Engineer: How does a small helical protein hold a site made mostly of loops, where greasy side chains sit beside exposed backbone and charged groups? The target is the dihydrolipoamide acetyltransferase component (E2) of the acetoin dehydrogenase complex from Bacillota.

Target sequence: MATEIIMPTLGLTMTEGTVDTWLKGEGDQVEKGEAVCTISSEKLSHDVEAPAEGTLIKILVPTGEVAPCKDAIGLIGEPGEEVSSKTEKKTQPKKLQKNHQTKNLNL

Starting binder, 92 residues: SNKKLKAEKYEKLKAEMPIFFGELEKLGAGEEEIDVIIALADVDAEAFDDLQADILKILENGGSASDILALIEKKDPDLAKDVRDMIDEMNN

The predicted pose of the binder on its target:
């Protein structure tokens, strides 16, 4: 069961916040209380701390994006849990060019 | 019953602003300082948000409720009057 990292409420008139920067990346280990990102509103800013130890397995709200207060902005999984590799087909370095005429794949 | 009203305002604000209230506890804010803070938040939430950092700085430097009231007065004298009226209401 993953633990959610929540956009905190910094002010009484604050309804949403901006994730200014992530200090950890997907796959990084985190300790409880360790700063994982910095957020801001128009008036206030604060470092968001990991609510539990584990692996930052998912960034739900990337750097520069906005989230409502109390919404999840990231997920912490089990210590040592690997980030799903399904997202990258590490196919070789930037393979391509644009369309180099891909017919090569099929006979 | 006004003591119950004050307690309800305090608990509501503390639940909504746990980071800010954690700092108040670390700095040892007394009852009079807390009264000014909850009155300000109740009267004008935007002014409360604007003044949070300055209030914490006052407390960090050993300031009192009268110093927080002076800060509010400098920002908006009409607000300061409304805050004082709210404090009187909560305490009566």
């Amino acid at each position: 069961m993953a633990t959610e990292i929540i956009m905190p409420t910094l002010g009484l008139t604050m309804t949403e916040g901006t994730v200014d920067t992530w200090l950890k990346g997907e796959g990084d280990q985190v300790e409880k209380g360790e700063a994982v990102c910095t957020i801001s509103s128009e008036k206030l800013s604060h470092d968001v701390e990991a609510p539990a130890e584990g692996t930052l397995i998912k960034i739900l709200v990337p750097t520069g994006e906005v989230a409502p207060c109390k919404d999840a902005i990231g997920l912490i999984g089990e210590p040592g849990e690997e980030v799903s590799s399904k997202t990258e087909k590490k196919t070789q370095p930037k393979k391509l060019q644009k369309n180099h005429q891909t017919k090569n794949l099929n006979l | 019953s006004n003591k119950k009203l004050k307690a309800e305002k305090y608990e509501k604000l503390k639940a909504e602003m746990p980071i800010f209230f954690g700092e108040l506890e670390k700095l040892g804010a007394g009852e009079e300082e807390i009264d000014v803070i909850i009155a300000l938040a109740d009267v004008d939430a935007e002014a409360f948000d604007d003044l949070q950092a300055d209030i914490l700085k006052i407390l960090e430097n050993g300031g009192s409720a009268s110093d927080i009231l002076a800060l509010i007065e400098k920002k908006d004298p009409d607000l300061a009057k409304d805050v004082r009226d709210m404090i009187d209401e909560m305490n009566n």

Analyst: Every structure and binding change here is a computed prediction, with nothing measured. Initially, the binder's Leu13, Glu16, Met17, Ala45 and Phe48 surround target Leu12, while Ile19 lies against target Pro8 and His46. From the binder's fourth helix, Asp49 and Gln52 hydrogen-bond to the Leu12 loop, and Glu46 and Asp50 form salt bridges with target Lys43.

Engineer: Does I19V+A45T+D49K weaken or strengthen the binder's grip?

Analyst: It weakens the predicted grip greatly, leaving no reliable pose. Binder Asp49 accepts hydrogen bonds from target Thr13 and the backbone of Leu12 and Thr13. Lysine cannot do that, and it brings positive charge near target Lys43. That is a plausible cause, though shortening Ile19 or enlarging Ala45 could contribute.

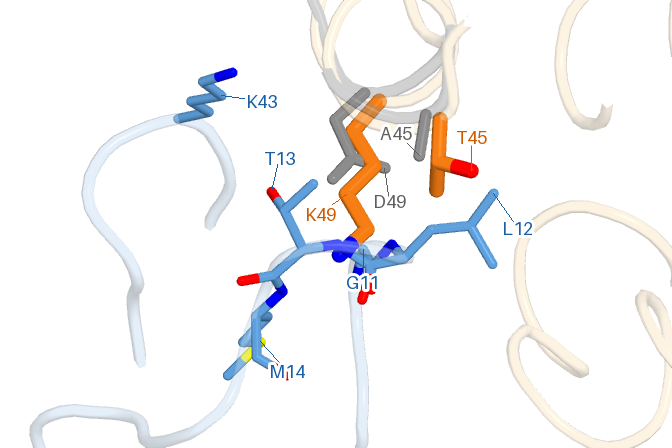
D49K and A45T overlaid on the earlier pose, with old side chains gray, new ones orange, and target residues including Leu12, Thr13 and Lys43 blue. In every panel, a dashed line is a polar contact in that particular model; the discussion ignores those that don't recur across predictions.

Engineer: What is the impact of I19L+L27K on binding strength?

Analyst: Predicted strength is essentially unaffected, so the starting design remains the incumbent, our best so far. In the binder's second helix, Leu19 keeps isoleucine's contact with target Pro8 but loses His46. Position 27 has no steady target contact either way.

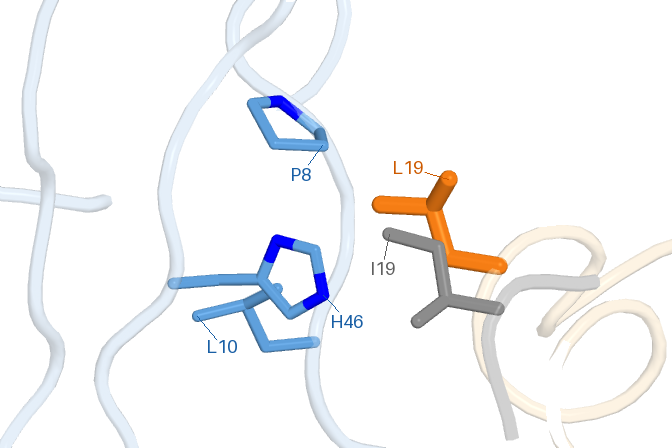
I19L beside target Pro8, Leu10 and His46.

Engineer: Does I19L+I37V+F48H strengthen binding?

Analyst: Yes, in the prediction, and this design becomes the incumbent. Binder Leu19 now reaches target Leu10 as well as Pro8 and His46. His48 rests against target Leu12 as phenylalanine did, Val37 makes no steady contact, and binder Glu16 largely withdraws from Leu12. Broader hydrophobic packing may help, but Leu19 did not achieve it in the previous design, so no single substitution earns the credit.

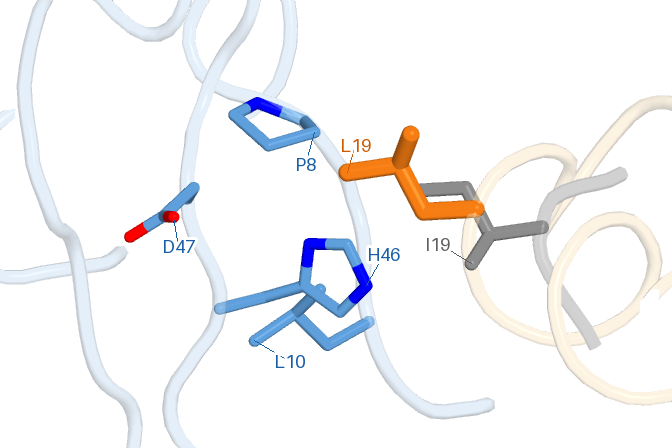
I19L with target Pro8, Leu10, His46 and Asp47.

Engineer: Before I put Q52M+A53I on the order sheet, does it hurt binding?

Analyst: Yes, predicted binding suffers badly, and no dependable pose emerges. Binder Gln52 hydrogen-bonds to the backbone of target Leu10 while leaning on Leu44. Methionine has similar reach but lacks the amide. Binder Ala53 only grazes Leu44, and isoleucine might crowd that spot.

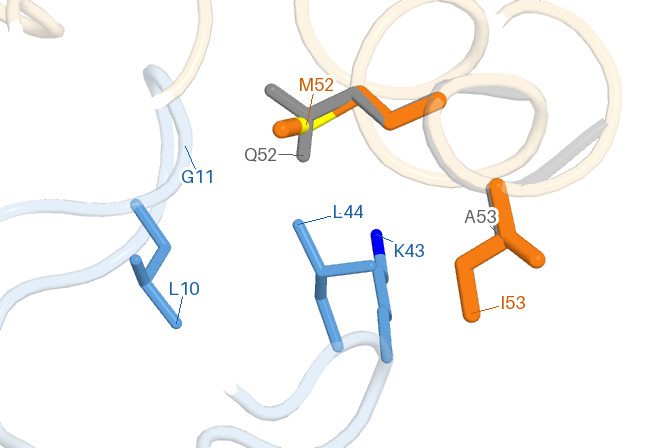
Q52M and A53I overlaid on the earlier pose near target Leu10 and Leu44.

Engineer: Is the grip weaker or stronger with D49W?

Analyst: Far weaker in the model, with no credible placement for the binder. This substitution comes alone, so it implicates position 49 directly. Aspartate fits against target Gly11 and Leu12 while bonding to the loop. Tryptophan probably both removes those hydrogen bonds and overfills the space.

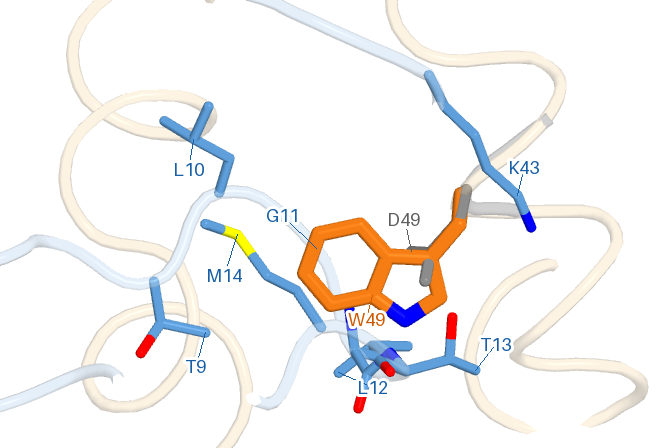
D49W overlaid on the earlier pose beside target Gly11, Leu12 and Thr13.

Engineer: Identify the impact of H48F+Q52K.

Analyst: Predicted binding strength drops sharply, and the pose becomes uncertain. Binder Phe48 already sat against target Leu12 in the starting design, so suspicion falls on Lys52. Lysine can donate hydrogen bonds, but its charged, flexible tip may be a poor replacement for a neutral amide at the backbone of target Leu10.

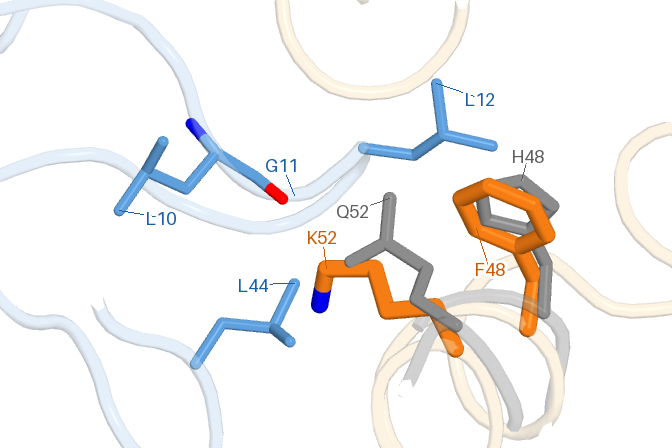
Q52K and H48F with target Leu10, Gly11, Leu12 and Leu44.

Engineer: Does L19I+Q52I+D67T make the binder hold more tightly?

Analyst: No, modelled binding gets much weaker. Binder Ile52 cannot make the backbone hydrogen bond and merely brushes target Leu10, Gly11 and Leu44. Ile19 keeps Pro8 but gives up Leu10 and His46. Position 67, in the fifth helix, has no steady contact before or after. Binder Glu16 returns to target Leu12, apparently too little to offset the losses.

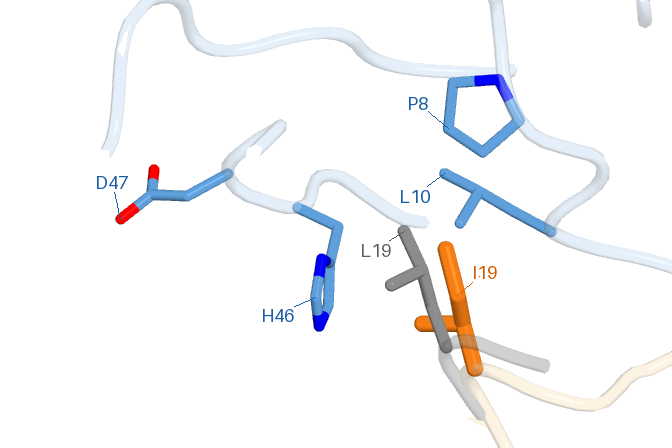
L19I beside target Pro8, Leu10 and His46.

Engineer: Would ordering A45H+D50E cost me any binding?

Analyst: Yes, a great deal is predicted to go, along with any well-defined pose. Binder Ala45 sits against target Leu12, where a ring may not fit. Glu50 preserves the charge that paired Asp50 with target Lys43, but its extra length could disturb the geometry. The two effects cannot be separated here.

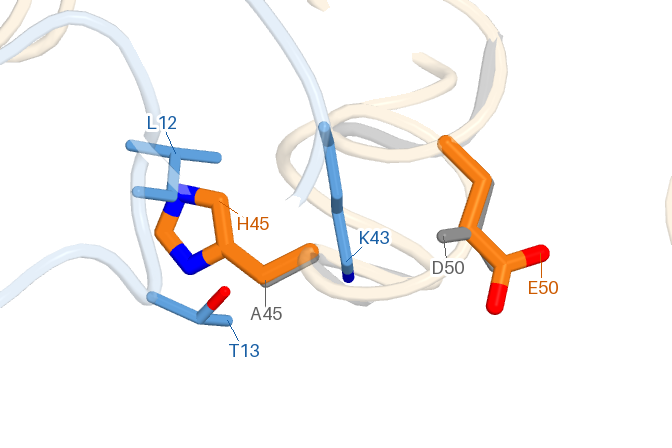
A45H and D50E overlaid on the earlier pose near target Leu12, Thr13 and Lys43.

Engineer: Which way does E16P+D49S move the grip?

Analyst: It is predicted to loosen severely, with no trustworthy pose. Serine at binder position 49 is small and polar, but one hydroxyl probably cannot replace a carboxylate's bonds to target Leu12 and Thr13. Binder Glu16 hardly touches target Thr9 and Leu12, although proline could distort that end of the first helix.

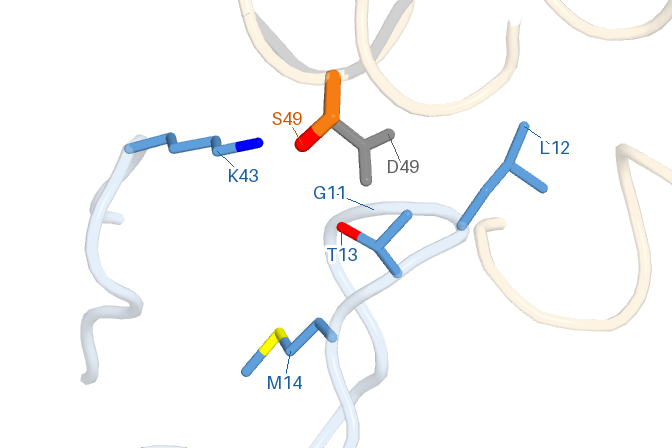
D49S overlaid on the earlier pose beside target Gly11, Leu12 and Thr13.

Engineer: What does E16T+L19S+D49Q do to binding strength?

Analyst: Computed strength falls steeply, and the binder finds no settled position. Gln49 can accept hydrogen bonds, but it is longer than aspartate and uncharged. Ser19 also removes the hydrocarbon that covered target Pro8, Leu10 and His46. Either seems a likelier cause than Thr16, at the edge of the interface.

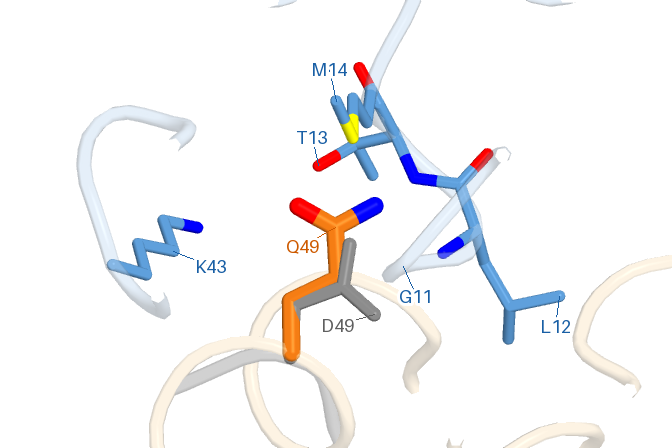
D49Q overlaid on the earlier pose near target Leu12, Thr13 and Lys43.

Engineer: Does D49M+A53D strengthen binding?

Analyst: No, predicted binding is far weaker, without a convincing pose. Methionine offers the target loop's backbone no good hydrogen-bond partner. Asp53 supplies a carboxylate one helical turn along, but beside hydrophobic target Leu44, presumably in the wrong place to stand in for Asp49.

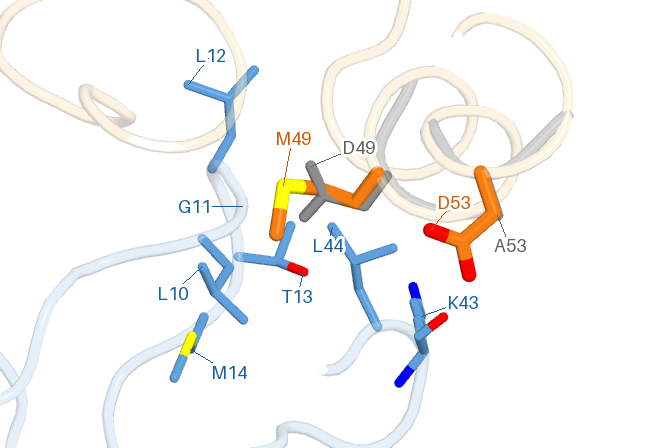
D49M and A53D overlaid on the earlier pose near target Leu12, Thr13 and Leu44.

Engineer: Before L19Q+A45Q goes on the order sheet, does it hurt?

Analyst: Yes, modelled binding suffers heavily, and the docking is unreliable. Binder Leu19 covers target Pro8, Leu10 and His46, and Ala45 adjoins target Leu12. Polar amides in these largely nonpolar spots may lose water without finding partners, and Gln45 also needs more room.

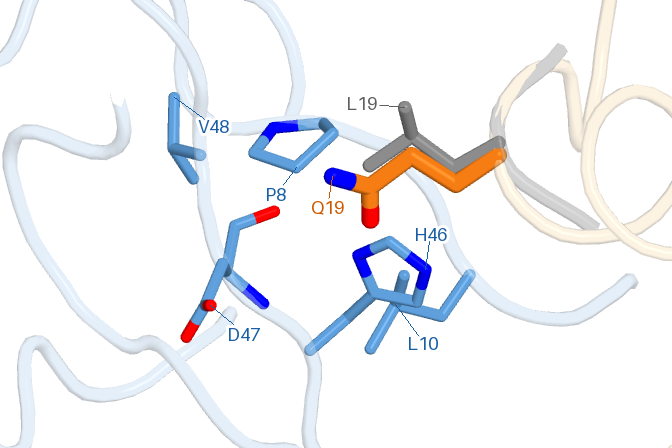
L19Q overlaid on the earlier pose beside target Pro8, Leu10 and His46.

Engineer: Does F20Y weaken or strengthen the grip?

Analyst: It strengthens the predicted grip and joins the incumbent. Binder Phe20, in the second helix, just grazes target Leu10, while tyrosine lightly touches Leu44 too. The gain belongs to this substitution alone. The hydroxyl may extend the ring's reach, but such faint contacts explain little.

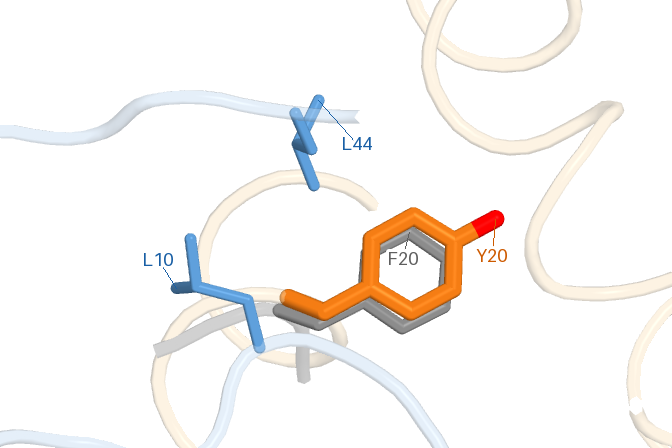
F20Y with target Leu10 and Leu44.

Engineer: Identify the impact of E32P+E60K.

Analyst: Predicted binding strength increases, and both are carried forward. Neither binder position steadily touches the target, before or after, so contacts do not explain it. Proline might stabilize the start of the third helix, and the pair makes the binder less negative, but those are conjectures.

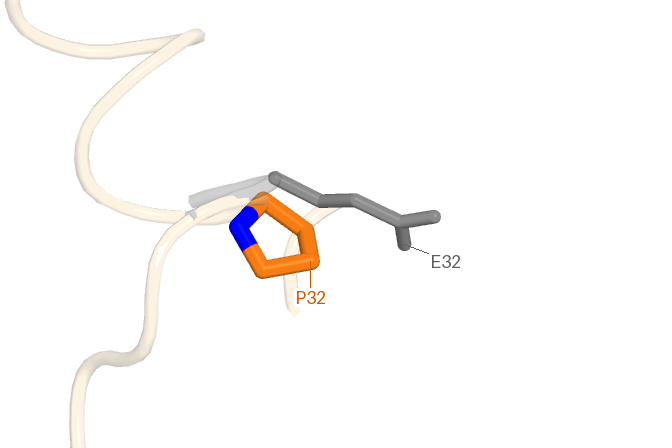
E32P, with no target residue close enough to be drawn.

Engineer: Does L27K by itself strengthen binding?

Analyst: No, predicted binding gets weaker, and the incumbent stays. Binder position 27 makes no steady target contact with either side chain, though binder Glu23 gains packing against target His46. The contacts leave the decline unexplained. L27K was part of a neutral pair earlier, so its effect may depend on the surrounding sequence.

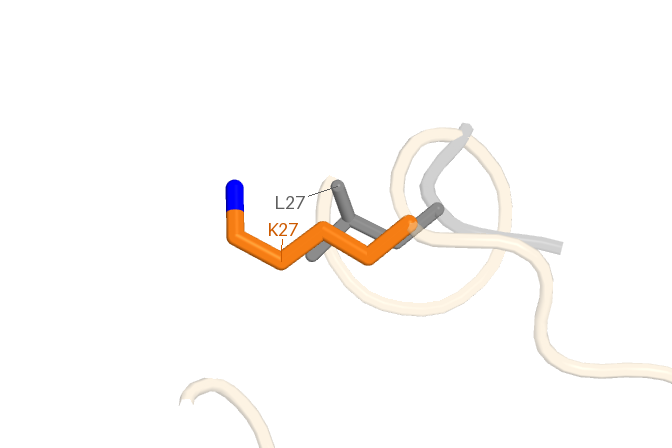
L27K, with no target residue near enough to be shown.

Engineer: If I order L13W+M17H+E46S, does binding suffer?

Analyst: Yes, severely in the prediction, and no clear pose remains. Binder Leu13 touches target Leu12, and Met17 lies along Leu10, Gly11 and Leu12, so rigid rings may fit worse than these flexible chains. Ser46 also gives up the charge of a glutamate that pairs with target Lys43 and hydrogen-bonds to Thr13. Any of these could be responsible.

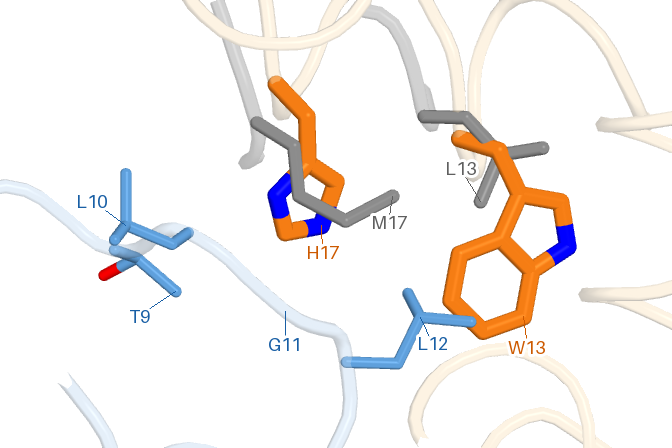
M17H and L13W overlaid on the earlier pose near target Leu10, Gly11 and Leu12.

Engineer: Which design comes out best overall?

Analyst: The one carrying I19L+F20Y+E32P+I37V+F48H+E60K. It is predicted to bind far better than the starting design, with a confidently modelled interface.

Its sequence: SNKKLKAEKYEKLKAEMPLYFGELEKLGAGEPEIDVVIALADVDAEAHDDLQADILKILKNGGSASDILALIEKKDPDLAKDVRDMIDEMNN

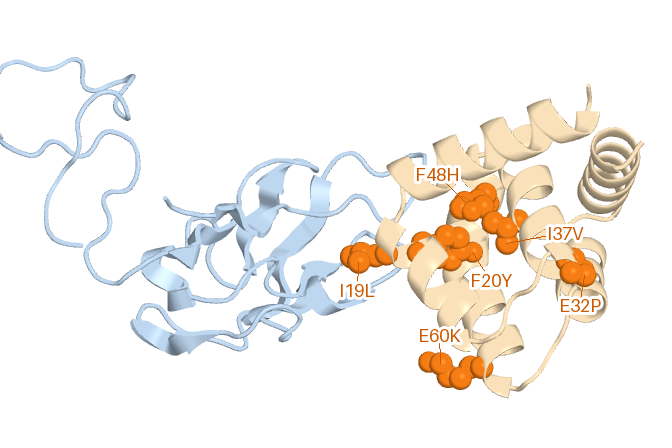
The whole final complex, with the target pale blue, the binder pale orange, and side chains that differ from the start as orange spheres.

Engineer: What does this target want from a binder?

Analyst: The predictions favor precise polar contacts to its loop, surrounded by close packing. Binder position 49 calls for aspartate, a short, charged acceptor for the backbone of target Leu12 and Thr13 and for the Thr13 side chain. Position 52 calls for glutamine, whose amide meets the backbone of target Leu10. Every design replacing either fares far worse, although only D49W comes alone.

Around target Leu12, the favored arrangement is binder Leu13, Met17, a small Ala45 and a ring at 48, histidine in the best design. Binder Leu19 covers target Pro8, Leu10 and His46, and tyrosine is preferred to phenylalanine at 20. Binder Glu46 and Asp50 pair with target Lys43, and Glu23 hydrogen-bonds to target His46. Val37, Pro32 and Lys60 accompany predicted gains without an established role.

The predictions argue against lysine at 27 and against trading the loop's hydrogen bonds for hydrophobic bulk. On the less certain evidence of combined substitutions, they also discourage polar residues at 19, larger ones at 45, and rings at 13 and 17.